# A nanobody interface on a chorismate mutase helix

An aspartate set among arginines on the helices of the target gave this site its character. The target was a chorismate mutase from Haloarculaceae, possibly one domain of it; such enzymes convert chorismate to prephenate. The binder was a nanobody (VHH). Structures and outcomes alike were computed, and none of the binding effects described here is a laboratory finding.

Target sequence: MADETADLAELRDEIDRIDDDLVDLIAKRVRTAERVAEVKSDAGTDLVDEGREAVVRANYADNFRQQDLDPERGRELADSLIALSLAREREVVRDK

Starting binder sequence: QVQLQESGGGLVQAGGSLRLSCAASAAISSFKYVGWYRQAPGKERAAAAAAGRYGDTDAADSVKGRFTISRDNAKNTVYLQMNSLKPEDTAVYYCAAYDTYLDGLYYWGQGTQVTVSS

Folding the sequences together gives this model.
Amino acid sequence: MADETADLAELRDEIDRIDDDLVDLIAKRVRTAERVAEVKSDAGTDLVDEGREAVVRANYADNFRQQDLDPERGRELADSLIALSLAREREVVRDK
Amino acid sequence: QVQLQESGGGLVQAGGSLRLSCAASAAISSFKYVGWYRQAPGKERAAAAAAGRYGDTDAADSVKGRFTISRDNAKNTVYLQMNSLKPEDTAVYYCAAYDTYLDGLYYWGQGTQVTVSS
């Protein structure tokens, strides 16, 4: 059915646009983490903050639960974002 | 406006256990999250464990598997169960709450000392 094919294509286009927005927000988050890393470097503070990471993981899990999504997937996403941010933070500190 | 009062600290042998309690003057279900922070001598205050409004929890890697945060909404109380304690866990432990109703300001208890001897 042409209508069923168009509906699927429209939904996939919508997902692609949502994914573009997600990547934009991830990039913004990383740029903010770079600014945090500069502050920590200037103060001589360690980049890794395991307490803050625990807060972020708990918040992502809880926010996923609020949206009726699996909290463990939220925790995993938080871990990926933390890892991405730390990798960039280390590059910023190394290049200083 | 919101008061948090910790109890349950003390001196304990390495390998031992303690349970900290934090009584809140307002409903803990209204906070975005609650947590236990600690400050060891000469170190910055850092989160040890956190619990979200809907019950999800996590802990810092150095205490994961040994420390468990929980809460009892009926008693307006947050707990930290601390097992397999090590001398490096020696610190002042603070209960904290993030209140989305009041522009996200943290509320802090006065702290309870935990000292772990070898």
């Amino acid at each position: 059915m042409a209508d069923e094919t168009a509906d699927l294509a429209e939904l996939r286009d919508e997902i692609d646009r949502i994914d573009d927005d997600l990547v934009d927000l991830i990039a913004k988050r990383v740029r903010t983490a770079e600014r945090v890393a500069e502050v920590k470097s200037d103060a001589g503070t360690d980049l890794v903050d395991e307490g803050r990471e625990a807060v972020v993981r708990a918040n992502y899990a809880d926010n996923f639960r609020q949206q009726d999504l699996d909290p463990e997937r939220g925790r995993e996403l938080a871990d990926s974002l933390i890892a991405l941010s730390l990798a960039r933070e280390r590059e910023v500190v190394r290049d200083k | 406006q919101v008061q948090l009062q910790e109890s349950g600290g003390g001196l304990v042998q390495a390998g031992g256990s303690l349970r900290l309690s934090c009584a809140a003057s307002a409903a803990i279900s209204s906070f975005k999250y609650v947590g236990w922070y600690r400050q060891a001598p000469g170190k910055e205050r850092a989160a040890a464990a956190a619990a979200g409004r809907y019950g999800d929890t996590d802990a810092a890697d150095s205490v994961k598997g040994r420390f468990t945060i929980s809460r009892d909404n009926a008693k307006n109380t947050v707990y930290l169960q601390m097992n397999s304690l090590k001398p490096e866990d020696t610190a002042v432990y603070y209960c904290a709450a993030y209140d989305t109703y009041l522009d996200g300001l943290y509320y802090w208890g006065q702290g309870t000392q935990v000292t772990v001897s070898s």

Numbering is sequential along each chain. The aspartate is target D62, with target R57, R65 and R75 nearby. In the starting model, binder CDR2 lay across this region: R53, Y54, G55 and D56 each made a backbone hydrogen bond to D62, while the D56 side chain formed a salt bridge with R65. Binder D58 formed salt bridges with R57 and R75. In CDR1, Y33 packed against target V55, as did A50 of CDR2. Framework residues near position 60 met target E50.

## CDR2 over the D62 helix

The first variant combined G52K, Y54T and D56E, and was far inferior by the score, so the parent was unchanged. In the parent, the Y54 ring packed on target D62, R65 and Q66, and G52 lay only loosely near D62. No trustworthy placement was predicted for the variant, so its contacts could not be read. E56 kept the acidic charge, whereas T54 lost the aromatic ring, a possible contributor.

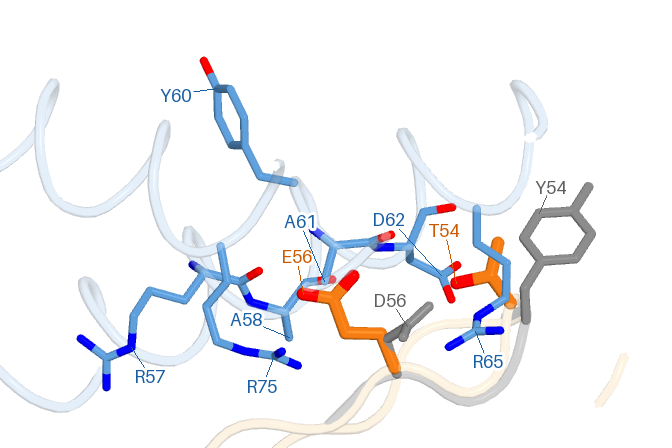
Replacements D56E (E orange, D gray) and Y54T (T orange, Y gray), laid onto the parent's pose, with target D62, R65 and R75 in blue. Only one of the repeated predictions is pictured each time, with dashes for its possible hydrogen bonds; the text follows the consensus of the predictions, so the two can differ.

The next variant carried G55A, D56S and A59T. It was predicted to be strongly damaging, and the parent stayed in place. Neutral S56 could not keep the salt bridge with target R65. G55 and A59 met D62 and R57 through their backbones, and the added side-chain bulk may have disturbed those contacts, although the model gave no reliable pose to confirm it.

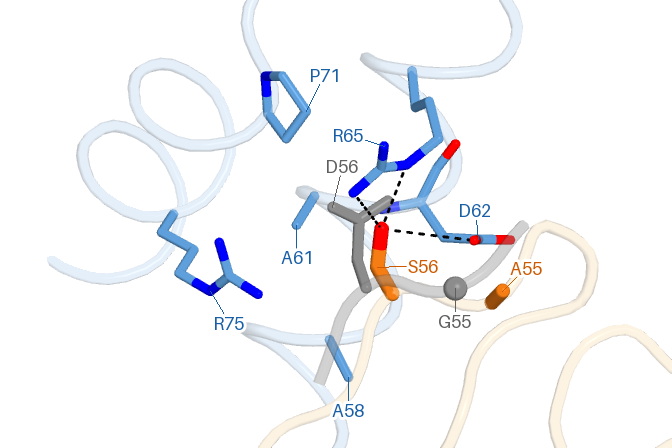
Replacements D56S and G55A near target A61, D62 and R65.

Y33Q, Y54L and D58Y were then introduced together; by the score the result was far inferior, and the parent was kept. Y58 lacked the charge that had paired with target R57 and R75, and L54 lacked the ring of Y54. At CDR1, polar Q33 was probably a poorer partner for nonpolar V55. The binding mode was not resolved, so these losses could not be ranked.

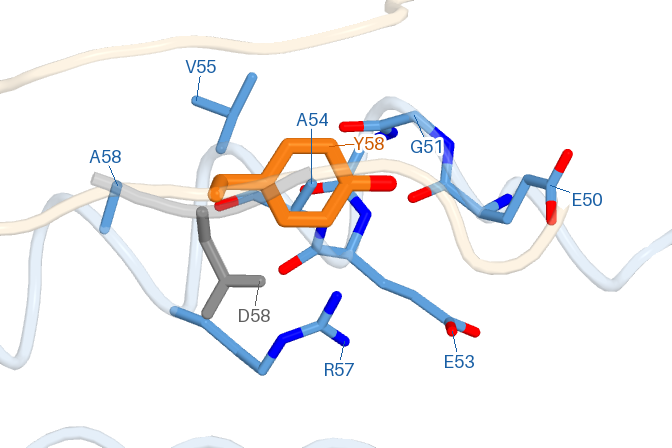
Replacement D58Y, laid onto the parent's pose, near target A54, R57 and A58.

Y33F, G52V and Y54H formed the following variant, which was far inferior by the score and left the parent as it was. F33 retained an aromatic ring for V55. V52, by contrast, placed a branched nonpolar side chain where glycine had sat beside charged D62, which may have been unfavorable. H54 was also smaller and more polar than tyrosine. The prediction offered no dependable contacts to separate the three.

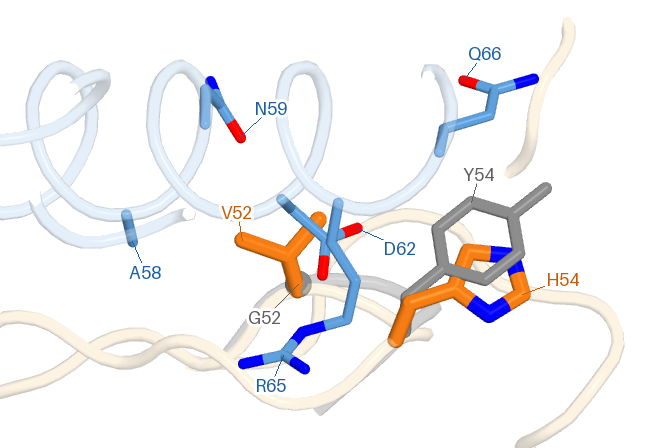
Replacements Y54H and G52V, laid onto the parent's pose, near target D62, R65 and Q66.

In the variant with G52M, D56L and A59Q, the combination was predicted to be strongly damaging, and the parent was retained. L56 gave up the salt bridge with target R65, and Q59 enlarged a position that met R57 through its backbone. M52 may have been too bulky for the space beside D62. Again the pose was too uncertain to assign blame.

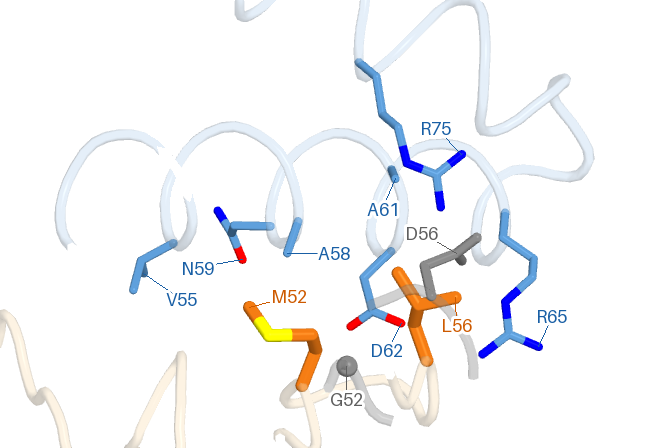
Replacements D56L and G52M near target A58, D62 and R65.

G52L, Y54G and D56K were tested next and proved far inferior by the score; the parent did not change. G54 had no side chain with which to cover target D62, R65 and Q66. K56 reversed the charge opposite R65, and repulsion between the two positive groups was a likely cost. L52 also added bulk, and the uncertain pose left the three effects entangled.

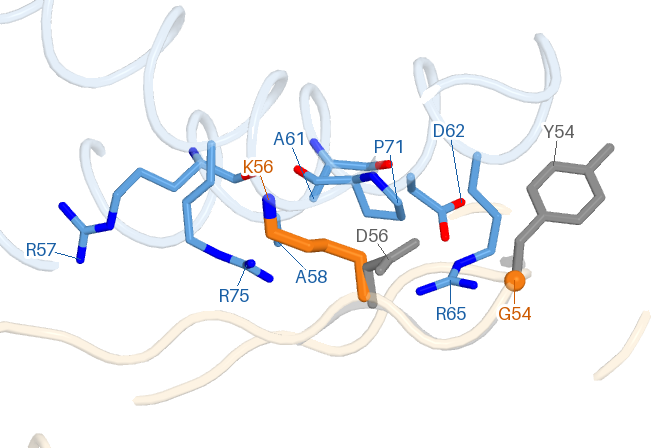
Replacements D56K and Y54G, laid onto the parent's pose, near target D62, R65 and R75.

## Position 52 and its neighbors

The variant with G52A, T100D and L102G was superior by the score and became the parent. A52 packed on target A58 and D62, where G52 had scarcely made contact. This small nonpolar addition may have helped, but the CDR3 replacements were not separated from it; neither position 100 nor 102 held a steady target contact before or after. Y54 no longer packed on R65, and framework D61 lost its backbone hydrogen bond to E50 along with an unfavorable proximity of like charges there.

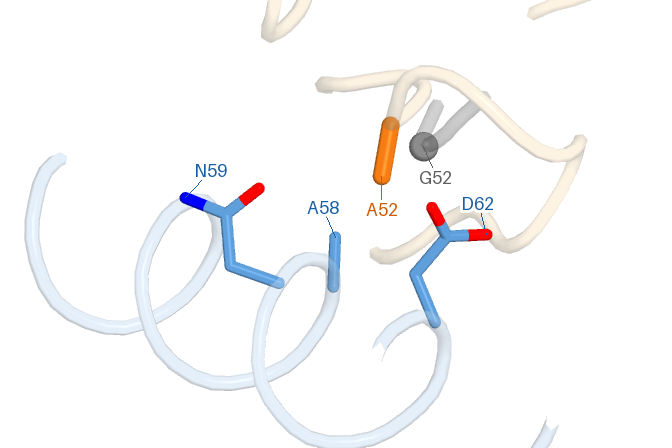
Replacement G52A near target A58, N59 and D62.

A52Y, G55H and D56K were made on this new parent. The variant was far inferior by the score, and the parent carried on unchanged. Y52 replaced a methyl group with a large ring beside A58 and D62, and H55 enlarged a glycine that bonded to D62 through its backbone. K56 again faced R65 with like charge, a plausible source of repulsion. No settled pose was available to test this.

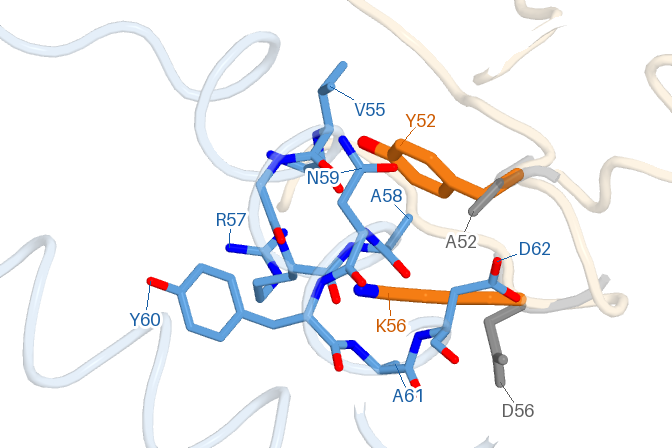
Replacements D56K and A52Y, laid onto the parent's pose, near target A58, N59 and D62.

With Y33L, Y54G and D58N, the prediction was strongly damaging, and the parent held. L33 was nonpolar but no longer aromatic against V55. N58 was neutral and so could not maintain salt bridges with R57 and R75. The absence of any side chain at G54, which removed the packing on D62 and Q66, may have weighed most plainly, but the model did not isolate it.

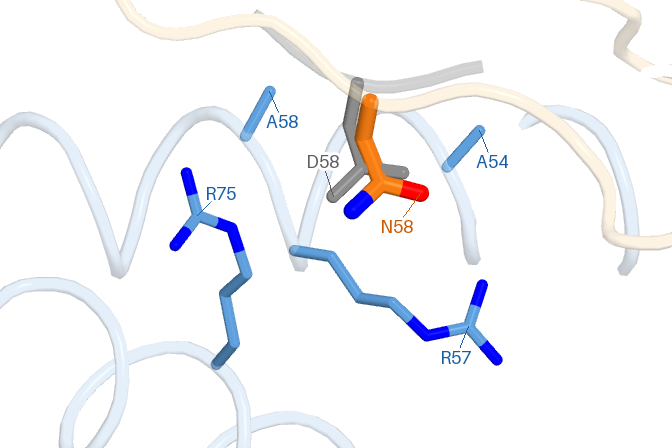
Replacement D58N near target A54, R57, A58 and R75.

A50L, Y54R and D56L followed, a combination far inferior by the score that did not displace the parent. L50 was larger than the alanine that packed on V55, and L56 could not pair with R65. R54 offered a positive charge near D62 but no aromatic ring, a loss that may have mattered. Contacts in the variant were too poorly defined to decide.

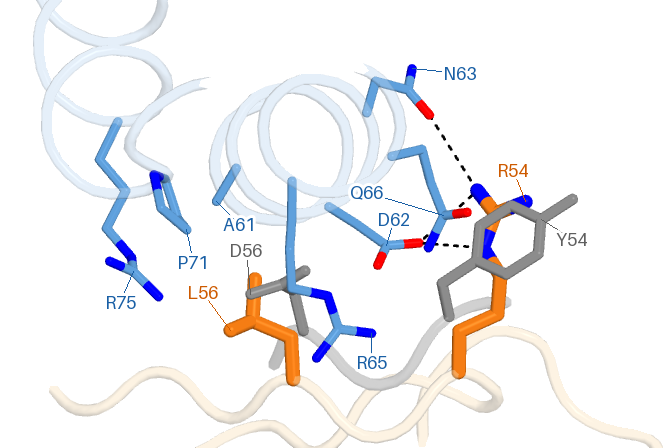
Replacements D56L and Y54R near target D62, R65 and Q66.

The variant bearing Y33D, Y54W and T57D was predicted to be strongly damaging, and the parent remained. W54 preserved aromaticity, and T57 had met R75 only through its backbone. D33 put a negative charge against nonpolar V55, a probable mismatch. Without a credible pose, the contributions of W54 and D57 stayed unknown.

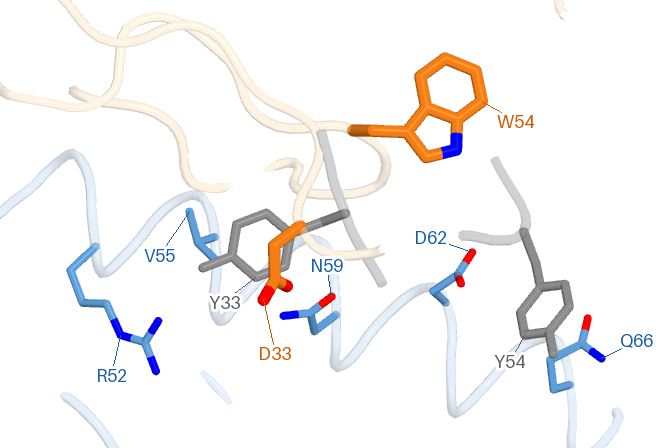
Replacements Y33D and Y54W, laid onto the parent's pose, near target V55, D62 and Q66.

## CDR1 against V55, with CDR2 alongside

Y33W, Y54F and D58G together were predicted to be tolerated: the variant was equivalent by the score, and the parent was kept. W33 still packed on V55, and F54 kept both its backbone bond to D62 and its packing on D62 and Q66. Retained aromaticity probably helped at both positions. G58 lost the salt bridges with R57 and R75, while A47 gained a backbone hydrogen bond with G51; such changes may have offset one another.

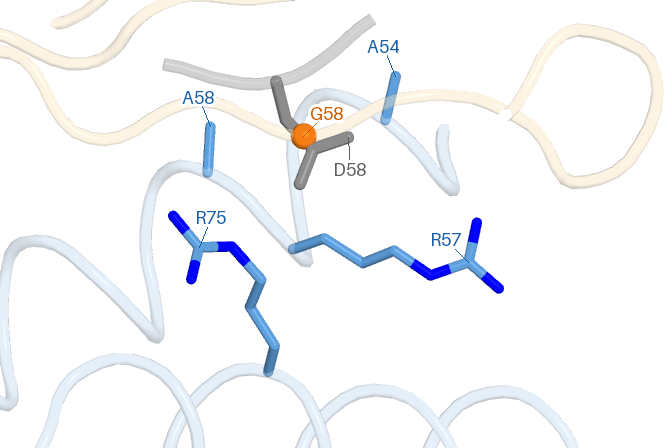
Replacement D58G near target A54, R57, A58 and R75.

Y33F, V34T and D56L gave a variant that was superior by the score, and all three replacements passed into the parent. F33 still packed on V55, and T34, like V34, had no steady target contact. L56 lost the salt bridge with R65 but packed on A61, D62, R65 and P71. Its nonpolar surface and the relief of like charge near D62 may have compensated. The earlier L56 variants had carried other replacements, so their failures could not be pinned on leucine.

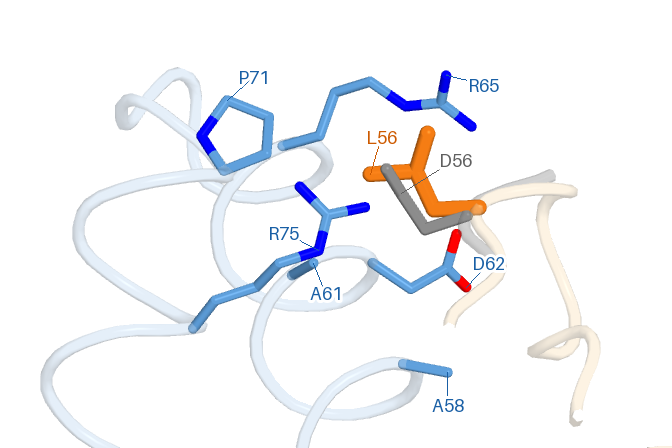
Replacement D56L near target A61, D62, R65 and P71.

S29T, L56D and Y106F were combined next; the variant was superior by the score and became the parent. D56 returned, now with salt bridges to both R65 and R75, a likely benefit of opposite charge, although it lost the packing on P71 and again sat near acidic D62. F106 gave up a hydrogen bond to R52, and position 29 had no steady contact. The gain belonged to the set, not demonstrably to D56.

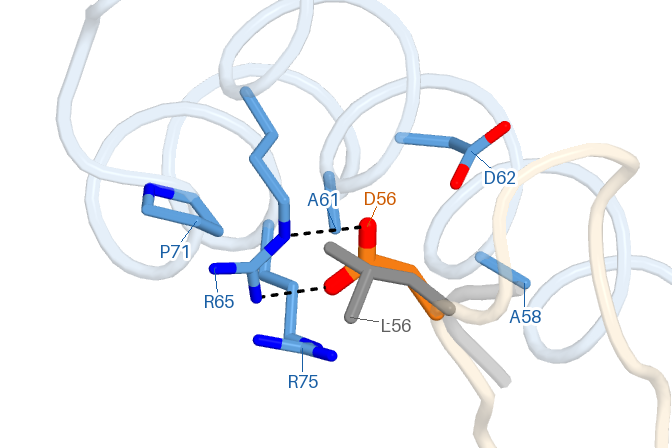
Replacement L56D near target A61, D62, R65 and R75.

F33Y, A52G and D100T reversed three earlier replacements. The variant was far inferior by the score, and the parent stood. Y33 kept V55 and added N59, D56 packed on R65, and S62 gained a hydrogen bond to E50. G52 lost the packing on A58, which may have contributed, but the contacts did not account for so large a drop.

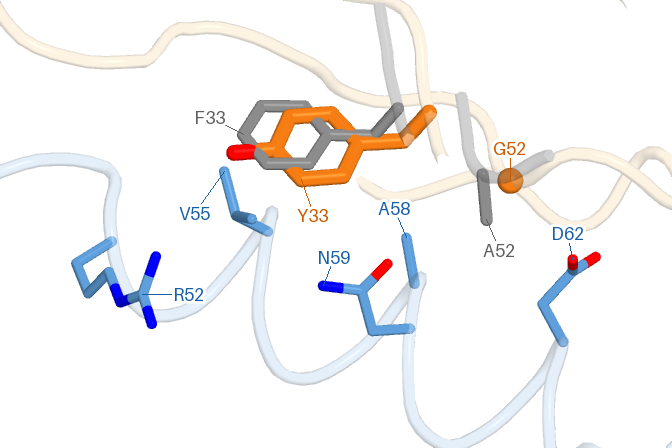
Replacements F33Y and A52G near target V55, A58, N59 and D62.

F33K, A52R and D56R were predicted to be strongly damaging, and the parent was again retained. K33 set a positive charge against nonpolar V55, and R52 was far bulkier than alanine. R56 faced R65 and R75 with like charge, so repulsion was a reasonable inference. The pose was not reliable enough to apportion the effect.

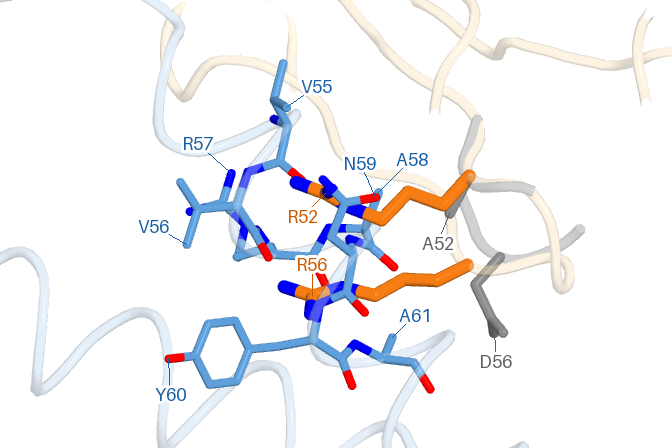
Replacements D56R and A52R, laid onto the parent's pose, near target V55, R57, A58 and A61.

## The assembled interface

The best design overall was the variant that had introduced T29, D56 and F106, which also carried F33, T34, A52, D100 and G102. It was far superior to the starting design by the score, with moderate confidence in its predicted interface.

Final binder sequence: QVQLQESGGGLVQAGGSLRLSCAASAAITSFKFTGWYRQAPGKERAAAAAAARYGDTDAADSVKGRFTISRDNAKNTVYLQMNSLKPEDTAVYYCAAYDDYGDGLFYWGQGTQVTVSS

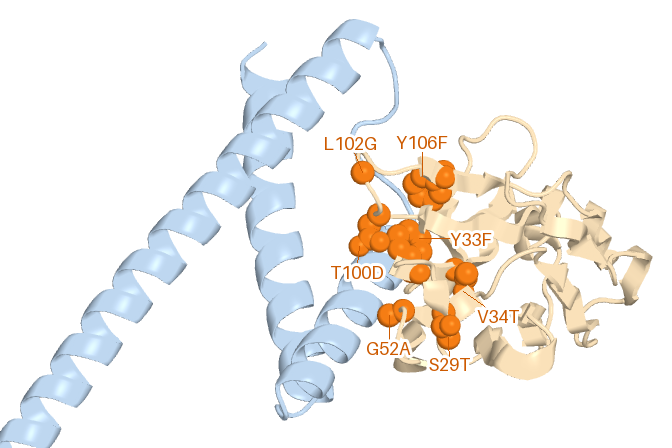
The whole final complex, with the target pale blue, the binder pale orange and the side chains that differ from the start shown as orange spheres.

## What this target wants from a binder

The predictions favor a CDR2 that follows the D62 helix closely, with backbone hydrogen bonds from positions 53 to 56. Position 52 is best kept small: alanine appeared in the improved designs, while every larger side chain tried there failed, always in company. Position 54 favors an aromatic ring. Phenylalanine was tolerated, but histidine and tryptophan failed within combinations, so aromaticity alone is no guarantee.

At position 56, an acid suits R65 and R75, and lysine or arginine is best avoided. Leucine was accepted in one setting, so the acid is not strictly required. At position 33, an aromatic residue suits V55; polar, charged and leucine replacements all appeared in failed sets. D58 offers salt bridges to R57 and R75, yet its loss was tolerated once. Small residues at 50, 55 and 59 are the cautious choice, since enlarging them never accompanied a gain, though none was tested alone. The benefits of the CDR3 changes remain unexplained by contacts.